The target is a Flavobacteriaceae protein containing an antitoxin Xre/MbcA/ParS-like toxin-binding domain: MQDLKKELIDLKKYGESVFEDKTNFEKWLKTKSKALGGITPESLLNSARGIQKVMDALGRIEHGILA

The starting binder is an antibody Fv: VH: EVQLVESGGGLVKPGGSLKLSCAASGFTFSDYIMSWVRQTPEKRLELVAHISRLSFYSYYPDTVKGRFTISRDNAKNTLYLQMSSLKSEDTAMYYCTRLEVKERTLAYWGQGTTLTVSS VL: DIVMTQSHKFMSTSVGDRVSITCKASQDISSYLAWYQQRPGQSPKLLIYSASSRHTGVPDRFTGSGSGTDFTFTISSVQAEDLAVYYCQQGYDESFTFGGGTKLEIK

Co-folded model of the target and the binder:
């Protein structure tokens, strides 16, 4: 069984920590991302695999590679 | 005081496997990206892997991608490097490092553990 | 990968001299450049980050400069304990590539 609710809570906490600003993180979720193939991160949040891809993108941002 | 202590190095034949460990103390381990860096006998420094705070993202250079896996256990404050399909060019001193995201540097290094891959 | 080149593998100097070590990046890396010192038998030690900022506890005689592709690390008055290999490292992308190192020898 997918536990998307817990995964989304964890993703939100992580993303807010990475951006250090809830507003900037929420803006990023709604903005098309070249790293994700030109789609918005929020459009991926309806499946475990999509959430994994967004978590991967957040990890890349945490590494400071994509300004 | 930040401390990083590597272990698990040794002598392995080509094609073999070995898992390195790094025990971390003196800081909140789960707050930091962690890395492995190796130093060859020729004294070249080479990043081996990065892992994000929650393990959802890892980076590998092409030289080790598919053969090495970085992992972490935040409950045990331990970083790991699983190495397989080892080659003689993997012979090196392996350092555990803490990545400083804002500075984009490796400010804290362990003392290293040695891997020798030889027939 | 971004290639970091330190053109001199070895440099000889005397105590009290000014010495400069160069590092070139194969592409513009802005100021995401660090310098490390490795004394014999020791792990690398961070000296300079962001091209010119000294890490905590690093003596003033160690300075860094440059941006883009050309970077310089300078020791204004060399001390005997500065015998080491010096490495540059780019932090521009996640590959974190290092230069080949410059060994500073004391005459």
């Amino acid at each position: 069984m997918q536990d998307l609710k817990k995964e989304l809570i964890d993703l939100k906490k992580y993303g807010e920590s990475v951006f250090e600003d809830k507003t900037n993180f929420e803006k990023w979720l709604k903005t098309k991302s070249k790293a994700l193939g030109g789609i918005t991160p929020e459009s991926l949040l309806n499946s475990a695999r999509g959430i994994q891809k967004v978590m991967d993108a957040l990890g890349r941002i945490e590494h400071g590679i994509l300004a | 005081e930040v401390q990083l202590v590597e272990s698990g190095g040794g002598l392995v034949k080509p094609g073999g496997s070995l898992k390195l460990s790094c025990a971390a103390s003196g800081f909140t381990f789960s707050d930091y990206i962690m890395s492995w860096v190796r130093q060859t006998p020729e004294k070249r420094l080479e990043l081996v892997a990065h892992i994000s705070r929650l393990s959802f993202y890892s980076y590998y250079p092409d030289t080790v991608k598919g053969r090495f896996t970085i992992s972490r256990d935040n409950a045990k404050n331990t970083l790991y490097l699983q190495m397989s399909s080892l080659k003689s060019e993997d012979t090196a001193m392996y350092y555990c490092t803490r990545l400083e995201v804002k500075e984009r540097t490796l400010a804290y290094w362990g003392q290293g553990t040695t891997l020798t891959v030889s027939s | 990968d971004i290639v970091m080149t330190q053109s001199h593998k070895f440099m000889s100097t005397s105590v009290g001299d000014r010495v400069s070590i160069t590092c070139k990046a194969s592409q513009d890396i802005s100021s995401y450049l660090a310098w490390y010192q490795q004394r014999p038998g020791q792990s690398p030690k961070l000296l300079i980050y962001s091209a010119s900022s000294r890490h905590t506890g690093v003596p003033d005689r160690f300075t860094g400069s440059g941006s883009g592709t050309d970077f310089t690390f300078t020791i204004s008055s060399v001390q005997a304990e500065d015998l080491a290999v010096y490495y540059c490292q780019q932090g521009y992308d996640e590959s974190f590539t290092f230069g080949g190192g410059t060994k500073l020898e004391i005459k």

The site comprises target Asp10, Lys13, Tyr14, Ser17, Met55, Asp56, Gly59, Glu62 and His63 on helices, and Gly64 and Ile65 in a loop. Binder residues are labelled heavy or light and numbered sequentially along each chain; unlabelled residues are the target's. All structures and changes in binding here are computed, not measured.

## Heavy V101T + light E94I

Heavy Val101 in CDR-H3 and light Glu94 in CDR-L3 have no assignable contacts, since the starting binder cannot be placed reliably. The variant is predicted to bind far more tightly and becomes the working design. Both new side chains rest against target His63. A small polar group and a hydrophobe may suit that ring, though their contributions cannot be separated.

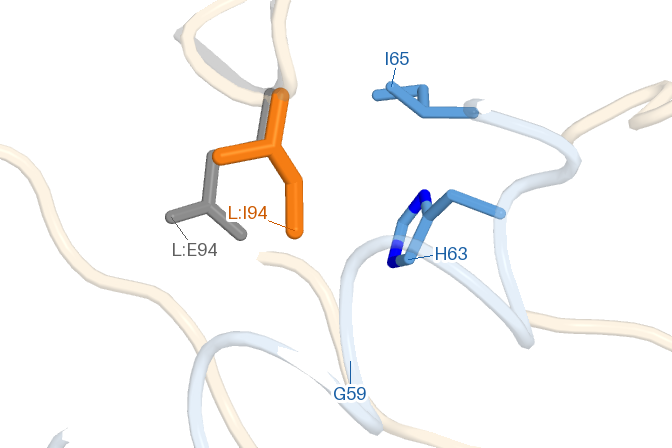
Light E94I near target Gly59, His63 and Ile65, with the old side chain gray, the new one orange and target residues blue. Each close-up shows one of several predicted models, with close polar atoms joined by dashes; the text follows the consensus of the predictions, so the two can differ.

## Heavy R53Q + heavy R104F

Heavy Arg53 in CDR-H2 forms a salt bridge with Glu62, while heavy Arg104 in CDR-H3 hydrogen-bonds to the Gly64 backbone and touches Ile65. With these mutations, predicted affinity falls steeply. No reliable placement remains, plausibly because glutamine lacks the charge and phenylalanine the side-chain hydrogen-bond donor.

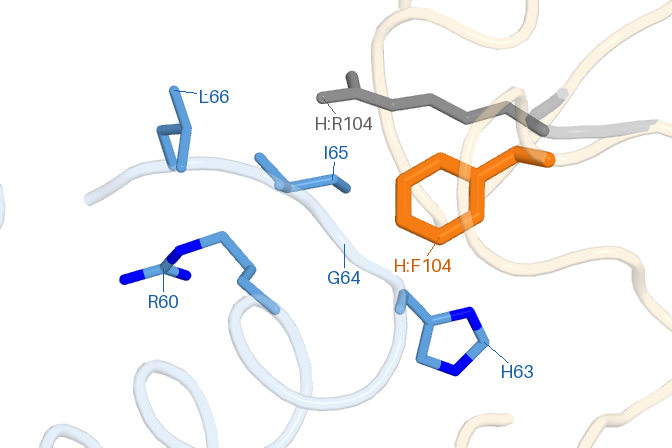
Heavy R104F beside target Gly64 and Ile65.

## Heavy F56Y + heavy T101Q

Heavy Phe56 in CDR-H2 lies against Lys13 and Tyr14, and heavy Thr101 against His63. The affinity prediction for this pair points sharply down. The added hydroxyl or the longer glutamine may fit poorly, but no dependable contacts show which.

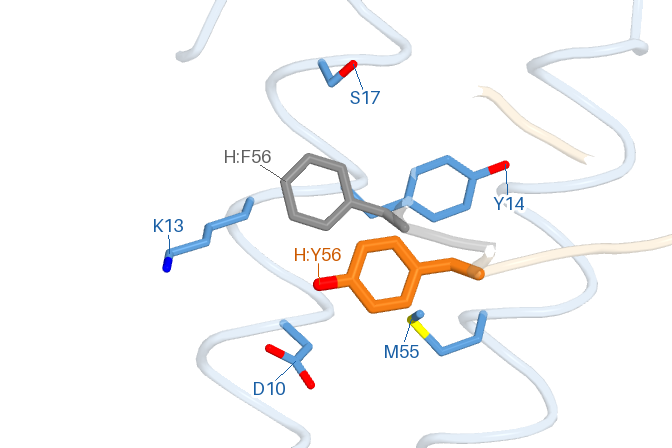
Heavy F56Y beside target Lys13 and Tyr14.

## Heavy R53K + heavy T101Q + light I94N

Heavy Arg53 pairs with Glu62, and the other two residues touch His63. In short, binding is likely much worse. Lysine keeps the charge but not arginine's hydrogen-bonding geometry, and two amides may disturb the packing around His63.

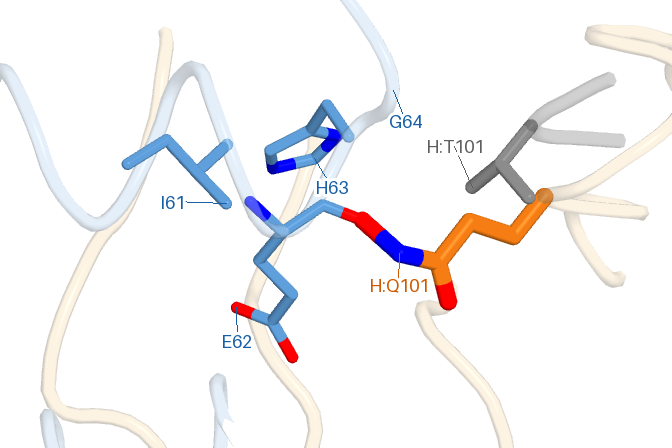
Heavy T101Q beside target Glu62 and His63.

## Heavy Y57E + light D93W

Heavy Tyr57 covers Tyr14, Met55, Asp56 and Gly59 and hydrogen-bonds to Asp56; light Asp93 grazes Ile65. The variant's modelled grip loosens greatly. A likely cause is trading an aromatic ring for a negative charge beside Asp56, although the bulky tryptophan may contribute.

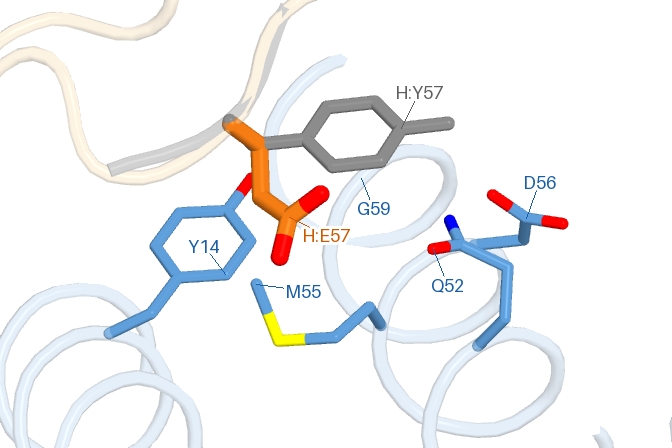
Heavy Y57E beside target Tyr14 and Asp56.

## Heavy S52G + heavy Y57H + heavy S58T

Within CDR-H2, heavy Ser52 touches Tyr14, heavy Tyr57 spans Tyr14 and the Asp56 helix, and heavy Ser58 has no lasting contact. Swapping in these three gives a stronger predicted binder, which becomes the working design.

Heavy Gly52 skims Glu62, and heavy Thr58 stays off the target. Heavy His57 keeps Tyr14 and Gly59 but gives up Met55 and Asp56, while heavy Arg53 loses its packing against Glu62 but retains the salt bridge. These contacts do not explain the gain; smaller residues at heavy 52 and 57 may let the loop settle better.

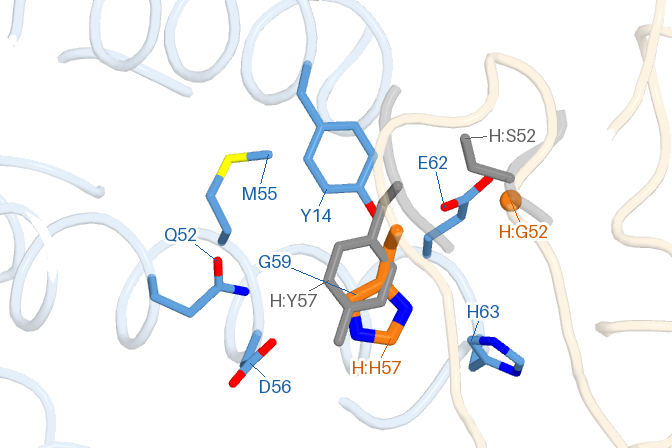
Heavy Y57H and S52G near target Tyr14, Gly59 and Glu62.

## Heavy I33S + heavy G52H + heavy H57Y + light I94M

Heavy Ile33 in CDR-H1 meets Glu62 and His63, with heavy Gly52 near the former and light Ile94 on the latter; heavy His57 meets Tyr14 and Gly59. The complex is predicted to be far weaker. Tyrosine was accommodated at heavy 57 earlier, so suspicion falls on lost isoleucine packing or crowding at heavy 52.

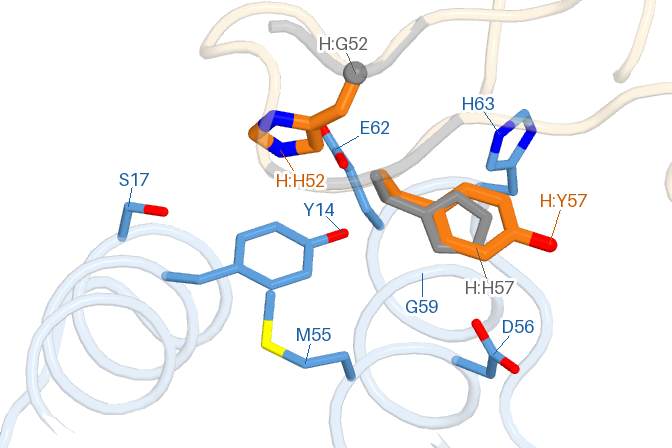
Heavy H57Y and G52H near target Tyr14 and Glu62.

## Heavy I33Y + heavy G52A + heavy R104S + light Y92F

Heavy Ile33 and Gly52 sit by Glu62, heavy Arg104 holds Gly64 and Ile65, and light Tyr92 brushes Ile65. With this set introduced, computed affinity drops a long way. Serine probably cannot reach the Gly64 backbone, and tyrosine may be too large at heavy 33.

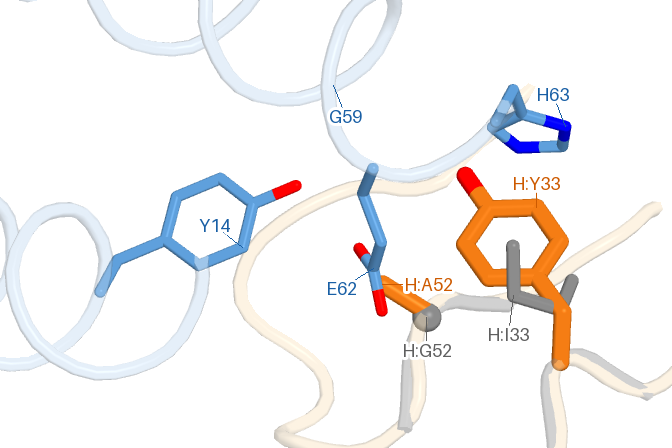
Heavy I33Y and G52A near target Glu62 and His63.

## Heavy I33R + heavy L54T + heavy F56G + light D93S

Heavy Ile33 touches Glu62 and His63, and heavy Phe56 now spans Asp10, Lys13 and Tyr14. Heavy Leu54 just reaches Ser17, as light Asp93 does Ile65. Predicted affinity is sharply down. Glycine deletes the ring, and any attraction between the new arginine and Glu62 apparently fails to compensate.

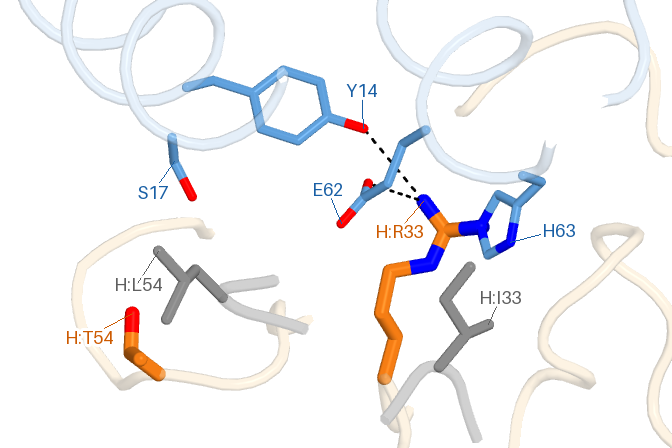
Heavy I33R and L54T near target Ser17, Glu62 and His63.

## Heavy I33S + heavy F56V + heavy T101S + light Y92I

Heavy Ile33 and Thr101 contact His63, heavy Phe56 lies on the Tyr14 helix, and light Tyr92 grazes Ile65. The short version is that much worse binding is expected. Every side chain shrinks, which probably leaves gaps across the interface.

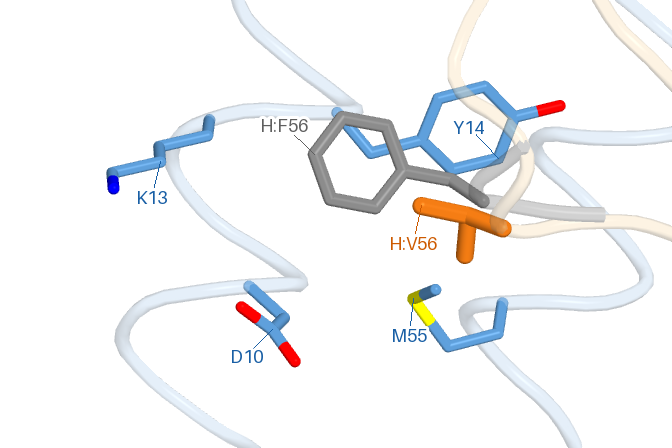
Heavy F56V beside target Asp10, Lys13 and Tyr14.

## Heavy F56H + heavy H57R + heavy L99H + heavy R104L

Heavy Phe56 and His57 share Tyr14, heavy Leu99 skims His63, and heavy Arg104 bonds to Gly64. The predicted grip slackens severely. Leucine cannot supply that hydrogen bond, and more polar side chains may pack less well around Tyr14.

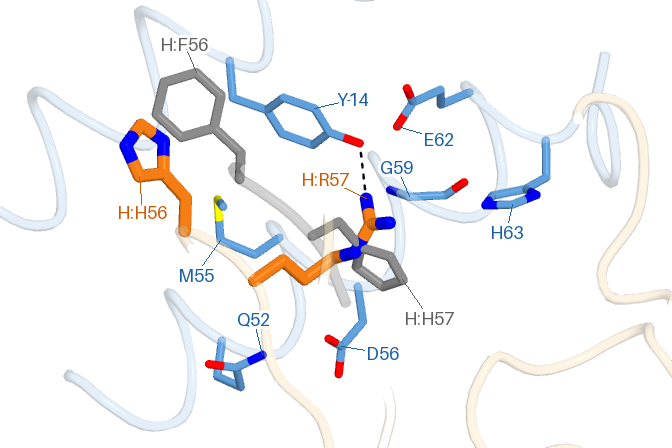
Heavy H57R and F56H near target Tyr14 and Asp56.

## Light D93Y + light I94H

Light Asp93 lies at the fringe by Ile65, and light Ile94 rests on His63. These swaps leave a far weaker binder in the model. With the heavy chain untouched, the result implicates CDR-L3, perhaps through lost aliphatic packing or the bulk of two rings.

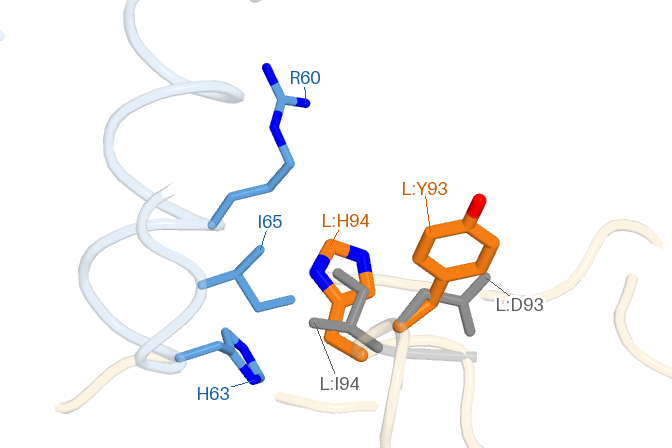
Light I94H and D93Y near target His63 and Ile65.

## Heavy G52Y + heavy R53N + heavy T101N + light Y92E

Heavy Gly52 and Arg53 face Glu62, heavy Thr101 touches His63, and light Tyr92 brushes Ile65. The variant is predicted to bind far less tightly. Removing the salt bridge while adding bulk next door is a plausible cause.

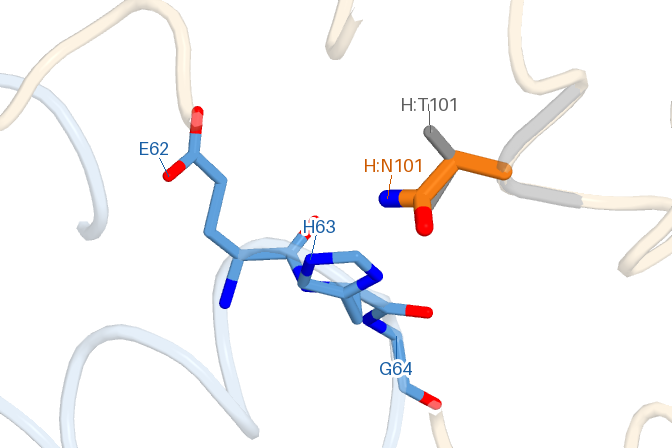
Heavy T101N beside target Glu62, His63 and Gly64.

## Heavy R53N + heavy F56P + heavy H57Q + light Y92F

Heavy Arg53 binds Glu62, heavy Phe56 and His57 contact Tyr14, and light Tyr92 just reaches Ile65. With these in place, predicted affinity falls heavily. CDR-H2 loses a charge and two rings, and proline may also distort its backbone.

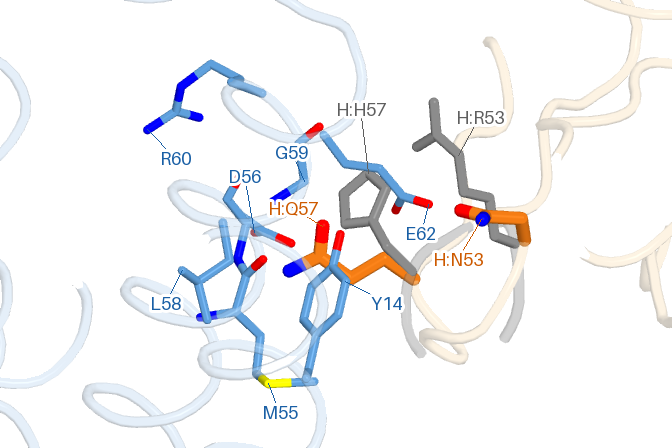
Heavy H57Q and R53N near target Tyr14 and Glu62.

## Heavy G52V + heavy H57Y + heavy R104Y

Heavy Gly52 skims Glu62, heavy His57 meets Tyr14 and Gly59, and heavy Arg104 holds Gly64 and Ile65. The computed grip becomes much looser. Branched valine may strain CDR-H2, and tyrosine may not reproduce arginine's bond to the target backbone.

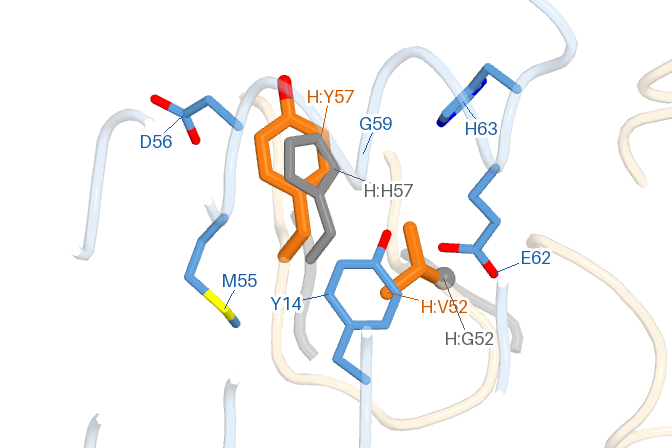
Heavy H57Y and G52V near target Tyr14, Gly59 and Glu62.

## Heavy L99I + heavy K102S + heavy T105V + light S95A

Heavy Leu99 grazes His63; the others, in CDR-H3 and CDR-L3, make no persistent target contact. Swapping in this set gives a stronger predicted binder, which becomes the working design.

The new residues touch the target no more than the old ones, but heavy His57 gains a hydrogen bond to Asp56. The benefit may be indirect, through loop shape, and no single mutation can be credited.

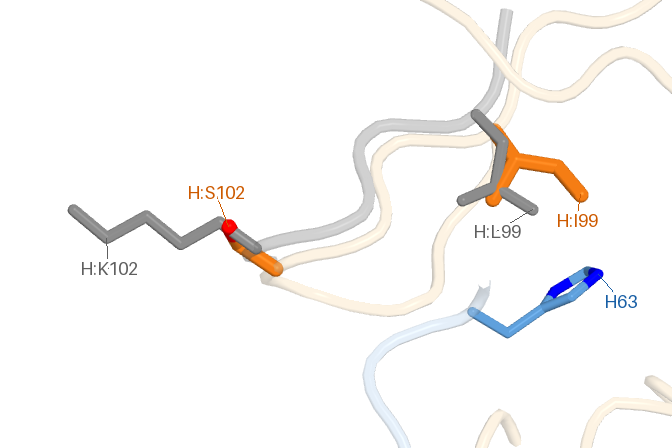
Heavy L99I and K102S with target His63.

## Heavy F56I + light I94V

Heavy Phe56 covers Asp10, Lys13 and Tyr14, and light Ile94 touches His63. The affinity prediction goes steeply down, with no reliable placement. Both replacements are hydrophobic but smaller, suggesting that shape and reach matter at one or both positions.

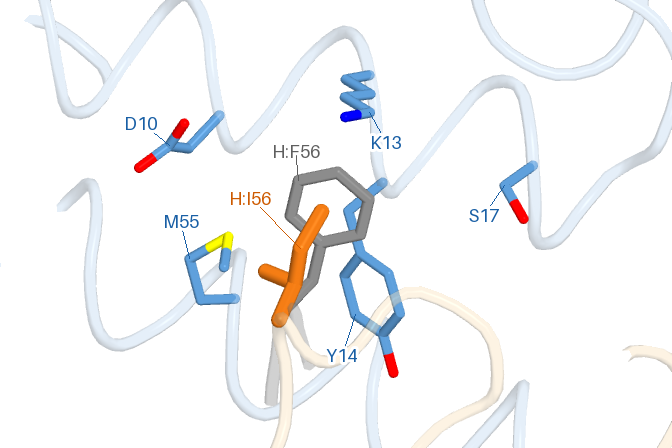
Heavy F56I beside target Asp10, Lys13 and Tyr14.

## Heavy G52Q + heavy R104Y

Heavy Gly52 sits by Glu62, and heavy Arg104 engages Gly64 and Ile65. In brief, binding is likely far worse. The binder docks differently: heavy Tyr104 touches and hydrogen-bonds to Asp10, while heavy Gln52 has no lasting contact. Losing the Gly64 bond or crowding CDR-H2 may disfavor the earlier arrangement.

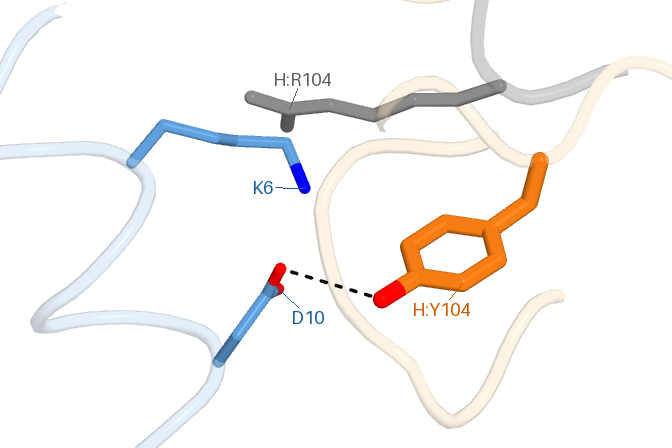
Heavy R104Y with target Lys6 and Asp10.

## The resulting design

The best design overall carries heavy S52G + Y57H + S58T + L99I + V101T + K102S + T105V and light E94I + S95A: VH: EVQLVESGGGLVKPGGSLKLSCAASGFTFSDYIMSWVRQTPEKRLELVAHIGRLSFHTYYPDTVKGRFTISRDNAKNTLYLQMSSLKSEDTAMYYCTRIETSERVLAYWGQGTTLTVSS VL: DIVMTQSHKFMSTSVGDRVSITCKASQDISSYLAWYQQRPGQSPKLLIYSASSRHTGVPDRFTGSGSGTDFTFTISSVQAEDLAVYYCQQGYDIAFTFGGGTKLEIK

It is predicted to bind far better than the start, with moderate confidence in the interface.

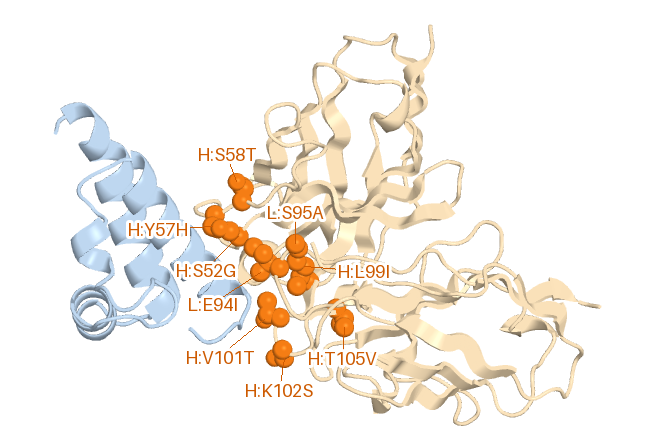
The whole complex, with the target pale blue, the binder pale orange and side chains that differ from the start as orange spheres.

The predictions favor surrounding target His63 with heavy Ile33, His50 and Thr101 and light Ile94, a mix of branched hydrophobes and modest polar groups. They favor arginine at heavy 53 for the Glu62 salt bridge, and at heavy 104 for the Gly64 backbone and Ile65. Around Tyr14 they favor rings: phenylalanine at heavy 56, and at heavy 57 a histidine that can also hydrogen-bond to Asp56.

Because mutations always come in groups, these preferences are inferences. The predictions argue against replacing either arginine, adding bulk at heavy 52, placing an acid beside Asp56, or trimming heavy Phe56 and the side chains packed against His63. They leave room for modest changes at loop positions just outside the contact surface.